Designing a minibinder for a luciferase domain-containing protein from Actinomycetota

Target sequence: MPEKTATANAVITAEVASWPGVEVAPHRFGGVAFMVGRRELGHLHGDRLADLPLTRALRDELLDAGRVEAHHVLPDSGWASRRIRTEDDVRDVIELLRLQYDRAMARRAS

Starting binder: GESPFSEAAVKAKRERKKAKYEKKFEVNPELVPAVVEIMRKRFGIDVSSEEDLIAAMVKVGEEEGDDALMENVIAEGLEDMIMSQ

Predicted starting complex, target first:
């Protein structure tokens, strides 16, 4: 039910929470995390930043493609970040979370 | 995966991960309570010693089939430690 004044967090959460098996959990500092079982797909810090826990190989691939940036606190890790400034960023974050969702589903099927 | 060589390789990998985690906690002892909290909140696992924590971390990584999972949990714990200063 987002309207024209919906926040980035609200838009992303509404979409991702609609995916079968996704649970929305509190994240530290008032954020939200998207979970499939015990796997975290990613989490949001307000309306401005998404963090995703990737393998280092996938993180490097997405960095090279310009889809994510190195995590600002944990640059030497599998964590990566996407800043959210525009509606295009909102769409891109949803696509990154979908990538994580598809990977989580594939792992559960194996 | 379940061949005799796979079993020896699994055991060797398990010991390497144990040593890796032991070293990280030796360098940053304050990391232990941060990771214990994540294990409790996310995985429903309560542990009371570093040895039990490490065993649980190895077990969860094996169950999920994902080496990056626990590495990212450690990094999250480090972030928590840094932000609490």
């Amino acid at each position: 039910m987002p309207e024209k004044t919906a926040t980035a967090n609200a838009v992303i959460t509404a979409e991702v929470a609609s995916w079968p098996g996704v649970e929305v959990a509190p994240h530290r500092f008032g954020g939200v995390a998207f979970m499939v079982g015990r796997r975290e797909l990613g989490h949001l810090h307000g309306d401005r930043l998404a963090d995703l826990p990737l393998t280092r190989a996938l993180r490097d691939e997405l960095l090279d493609a310009g889809r994510v940036e190195a995590h600002h606190v944990l640059p030497d890790s599998g964590w990566a970040s996407r800043r959210i400034r525009t509606e295009d960023d909102v769409r891109d974050v949803i696509e990154l979370l979908r990538l994580q969702y598809d990977r989580a589903m594939a792992r559960r099927a194996s | 995966g379940e061949s005799p060589f796979s079993e020896a390789a699994v055991k060797a990998k398990r010991e390497r991960k144990k040593a890796k985690y032991e070293k990280k906690f030796e360098v940053n002892p304050e990391l232990v309570p941060a990771v214990v909290e994540i294990m409790r909140k996310r995985f429903g696992i309560d542990v009371s010693s570093e040895e039990d924590l490490i065993a649980a971390m190895v077990k969860v990584g094996e169950e999920e089939g994902d080496d990056a999972l626990m590495e990212n949990v450690i990094a999250e714990g480090l972030e928590d430690m840094i932000m609490s200063q």

All structures and binding effects described here come from computer predictions of the complex, and none has been measured.

Round 1. What does the swap D66E do in the binder's loop before helix 4? Prediction: binding is reduced. D66 lies against target R39 and R107 and forms salt bridges with both, whereas the E66 variant cannot be placed reliably on the target. Glutamate keeps the charge but adds a carbon, so the reach of the acid probably matters here. The starting design remains the running best.

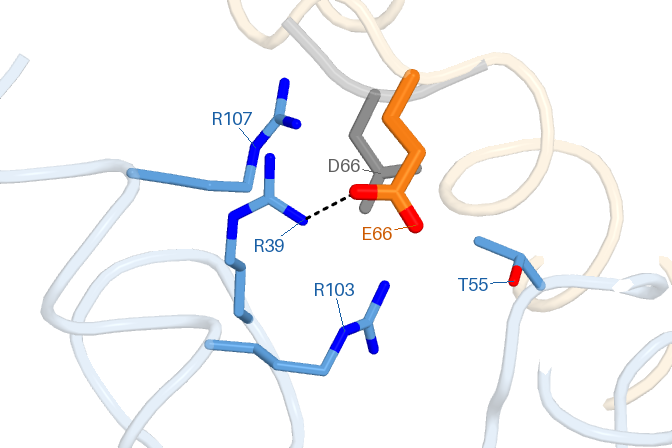
D66E near target R39, T55, R103 and R107, with the old side chain gray, the new one orange and target residues blue. Only one of the repeated predictions is pictured each time, with dashes for its possible hydrogen bonds; the text goes by what most predictions agree on, which may be fewer bonds.

Round 2. How does E64D, in binder helix 3, fare? Prediction: the effect is negative, and the swap is dropped. E64 forms salt bridges with target R38 and R39, and a backbone hydrogen bond to R39. With D64, the position of the binder becomes uncertain. The shorter acid may be unable to serve both arginines at once.

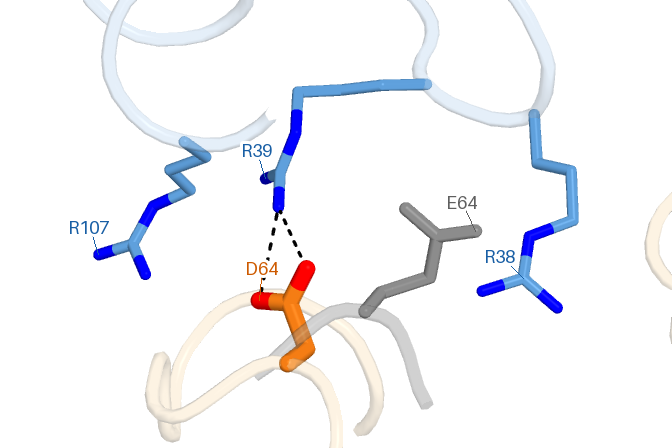
E64D with target R38, R39 and R107.

Round 3. What follows from E79Y in binder helix 4? Prediction: binding is improved. E79 rests only on target L74, while Y79 reaches R28, H71, V73 and L74. A broad aromatic ring plausibly suits this partly nonpolar patch better than a charged group does. Although binder M83 loses contact with target F29, this design becomes the running best.

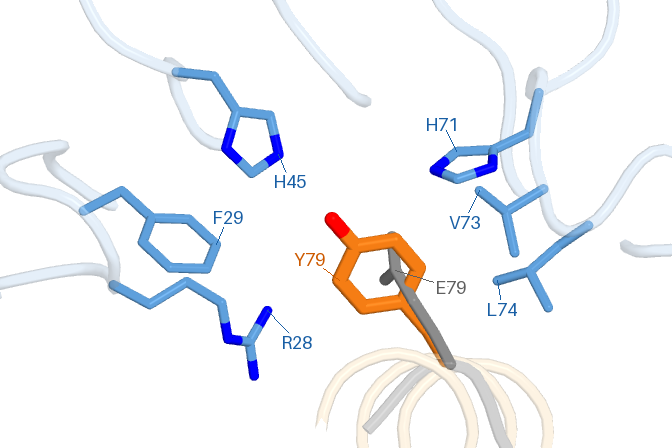
E79Y among target R28, F29, H45, H71, V73 and L74.

Round 4. What happens with A75D, also in helix 4? Prediction: binding is essentially unchanged. A75 only grazes target L74, S77 and W79. D75 settles against S77, but binder N72 loses its contact and hydrogen bond with target G78. The gain and loss may cancel, and A75 stays.

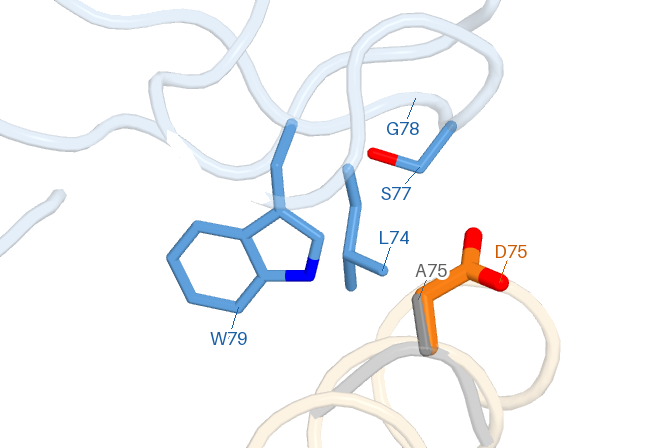
A75D beside target L74, S77, G78 and W79.

Round 5. What is the joint effect of N72E and Y79R in helix 4? Prediction: it is strongly negative, and neither swap is kept. N72 nestles against target P53, G78 and W79, hydrogen bonding to the backbone of L54 and G78 and through its own backbone to W79. Y79 covers target R28, H71, V73 and L74. The variant has no dependable binding arrangement. Glutamate lacks asparagine's side-chain hydrogen bond donor, and arginine would bring positive charge near R28, but the two effects cannot be separated.

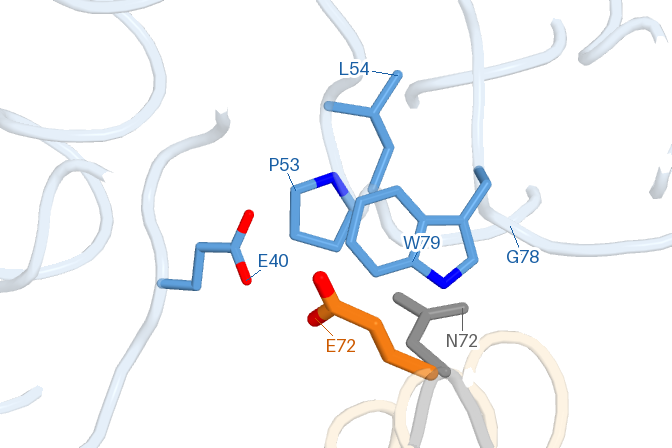
N72E, with the variant laid onto the earlier design's pose, near target E40, P53, L54, G78 and W79.

Round 6. How does helix 4 respond to A68Q? Prediction: binding stays about the same. Both alanine and glutamine lean on target T55. The longer polar side chain finds no additional partner, which may be why it brings no benefit. The running best keeps A68.

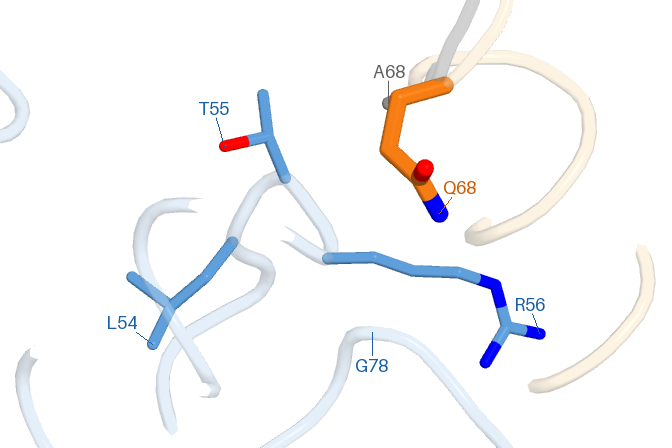
A68Q with target L54, T55, R56 and G78.

Round 7. What comes of R42F in binder helix 2? Prediction: binding is greatly reduced, so R42 is retained. The arginine lies along target M35 and forms a salt bridge with E40. With F42, no trustworthy placement of the binder emerges. A ring could in principle cover methionine, but it cannot pair with an acid, suggesting that the positive charge is important.

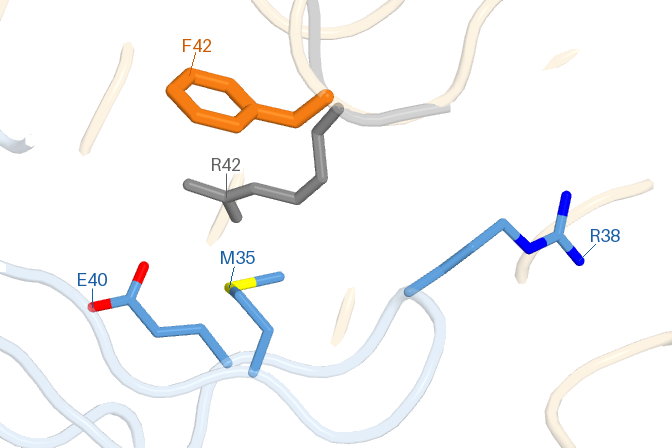
R42F, with the variant laid onto the earlier design's pose, near target M35, R38 and E40.

Round 8. What do E30S in helix 2 and G65N in the loop before helix 4 do together? Prediction: the effect is positive, and both enter the running best. Binder position 30 has no consistent target contact before or after. N65 keeps the backbone hydrogen bond that G65 makes to target R107, while binder D66 loses its close packing against R39 but keeps the salt bridge. These contacts do not explain the gain, and neither swap can be credited alone.

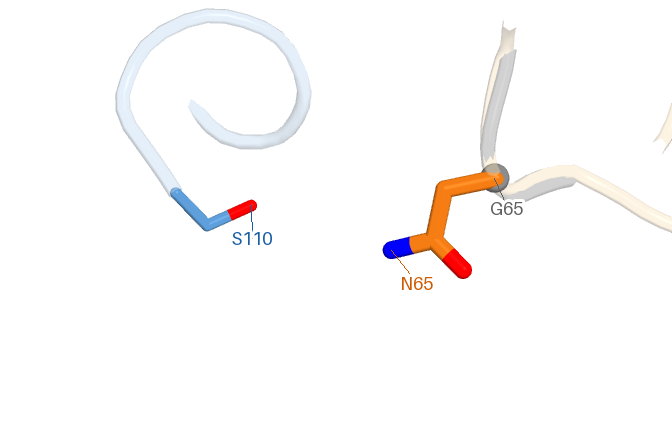
G65N with target S110.

Round 9. Where does D80V, in helix 4, lead? Prediction: binding is improved. D80 forms a salt bridge with target R28, whereas V80 makes a nonpolar contact with it. Binder E76 now also lies against R28, and Y79 trades R28 for target F29. A compact hydrophobic side chain may let these neighbors fit better, outweighing the lost charge pair. V80 is carried forward.

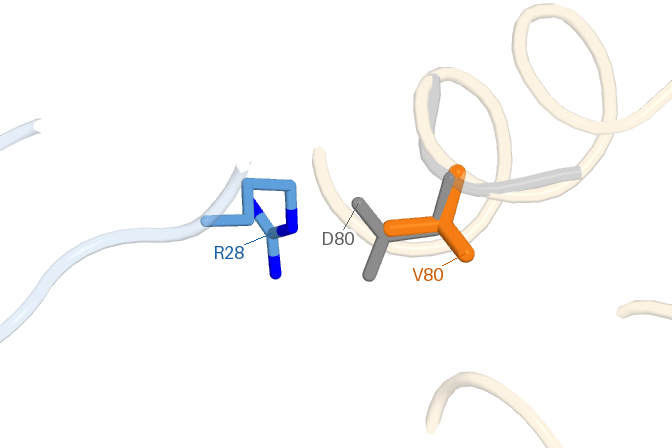
D80V beside target R28.

Round 10. What does V36A do in helix 2? Prediction: the effect is neutral. Neither valine nor alanine is in regular contact with the target, so trimming this side chain seems to matter little to the interface. V36 remains.

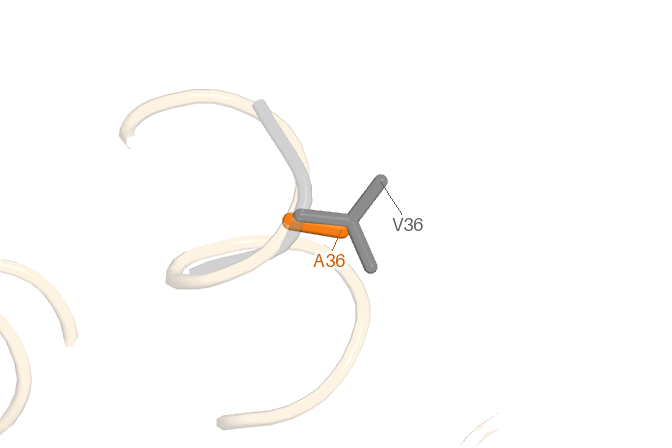
V36A, with no target residue close enough to be drawn.

Round 11. How does A75D fare in the present running best? Prediction: binding is much as before. Aspartate again replaces alanine's glancing contacts with a firmer one to target S77, and binder N72 again loses its hold on G78. Binder Y79 also gains target H72 while giving up L74. Contacts appear to be redistributed with no net benefit, and the swap is left out.

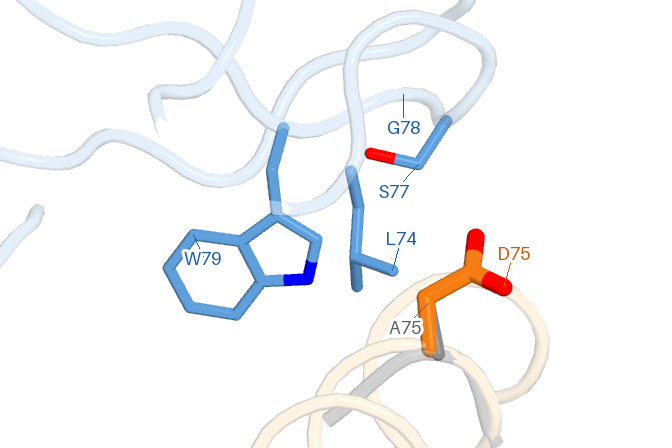
A75D near target L74, S77, G78 and W79.

Round 12. What is the result of E76Q in helix 4? Prediction: binding is reduced. E76 sits against target R28 and W79 and forms a salt bridge with R28, though it is also close to the like-charged E40. Q76 keeps only the W79 contact. The attraction to R28 apparently counts for more than any repulsion from E40, and E76 stays.

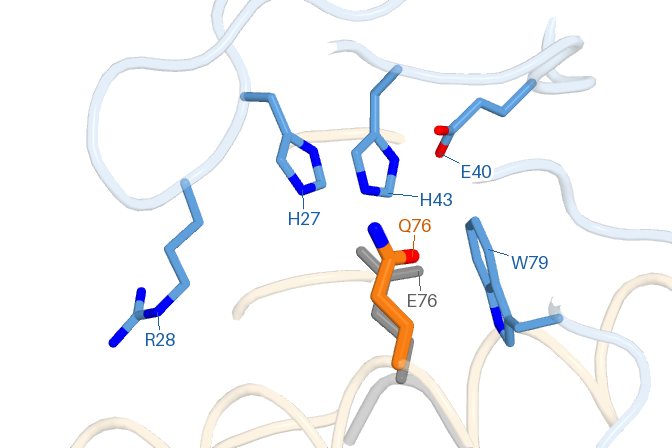
E76Q among target H27, R28, E40, H43 and W79.

Round 13. What happens when helix 4 takes A68L? Prediction: the effect is strongly negative, and the swap is set aside. Leucine meets target T55 just as alanine does, while binder Y79 loses target F29. The contacts hardly account for so large a drop. Since glutamine was tolerated in an earlier background, length alone is an unlikely cause; leucine's branched, nonpolar shape may fit poorly beside T55.

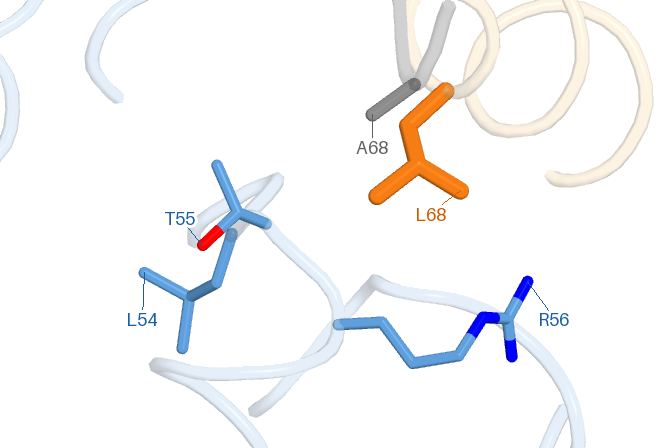
A68L with target L54, T55 and R56.

Round 14. How does the neighboring swap L69M turn out? Prediction: binding shows no real change. L69 has no lasting contact with the target, while the flexible M69 reaches target R39. That extra touch seems to be worth little, and the running best keeps leucine.

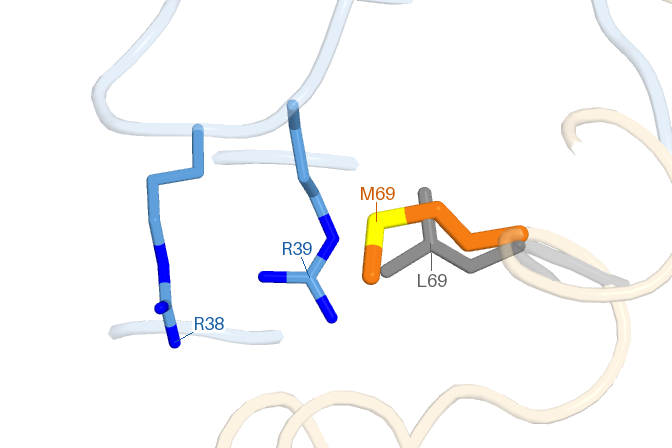
L69M near target R38 and R39.

Round 15. What follows from K17L in helix 1 together with V80F in helix 4? Prediction: binding is reduced, and both swaps are discarded. Binder position 17 has no regular target partner in either form. V80 sits against target R28, but the larger F80 only brushes it. The ring may fit less well, although an indirect effect of K17L cannot be excluded.

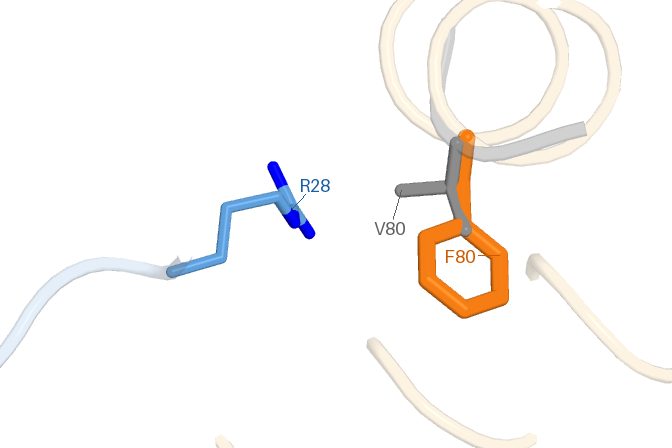
V80F beside target R28.

Round 16. What about V80F paired with V58I in helix 3? Prediction: the effect is negative, leaving the running best as it is. Neither V58 nor I58 engages the target consistently. F80 does lie against target R28 here, but binder E76 loses its contact and salt bridge with R28, and Y79 loses F29. Phenylalanine may displace its neighbors. V80F is common to both pairs and is therefore the likelier cause, though it is never tested alone.

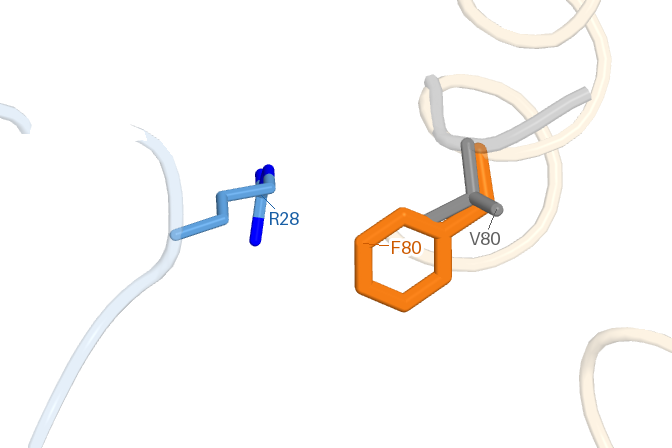
V80F with target R28.

The overall best design comes from round 9 and carries E30S, G65N, E79Y and D80V. Its predicted binding is greatly improved over the start, and its interface is modelled with confidence.

Final binder: GESPFSEAAVKAKRERKKAKYEKKFEVNPSLVPAVVEIMRKRFGIDVSSEEDLIAAMVKVGEEENDDALMENVIAEGLYVMIMSQ

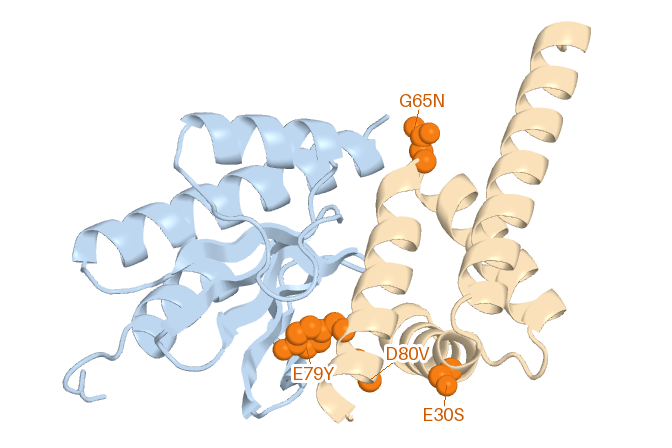
The whole final complex, with the target pale blue, the binder pale orange and side chains that differ from the start as orange spheres.

For this target, the predictions favor acids of the right length facing its arginines. Binder E63 pairs with R38, E64 with R38 and R39, and D66 with R39 and R107. Nearby, binder F43 rests on R38, and R42 supplies a positive charge for target E40 while covering M35.

Along helix 4, the predictions favor a small residue at 68 beside target T55, an asparagine at 72 to hydrogen bond with the target backbone, and an acid at 76 for target R28. Farther along, they favor aromatic and nonpolar side chains: Y79 over target F29, H71, V73 and L74, and a compact V80 against R28, with binder L78 and I82 meeting L74 and V73.

The swaps to avoid, by these predictions, are those that change the length of the acids at 64 or 66, neutralize 76, or put phenylalanine at 42 or leucine at 68. N72E combined with Y79R is also disfavored, as, less certainly, is a large ring at 80.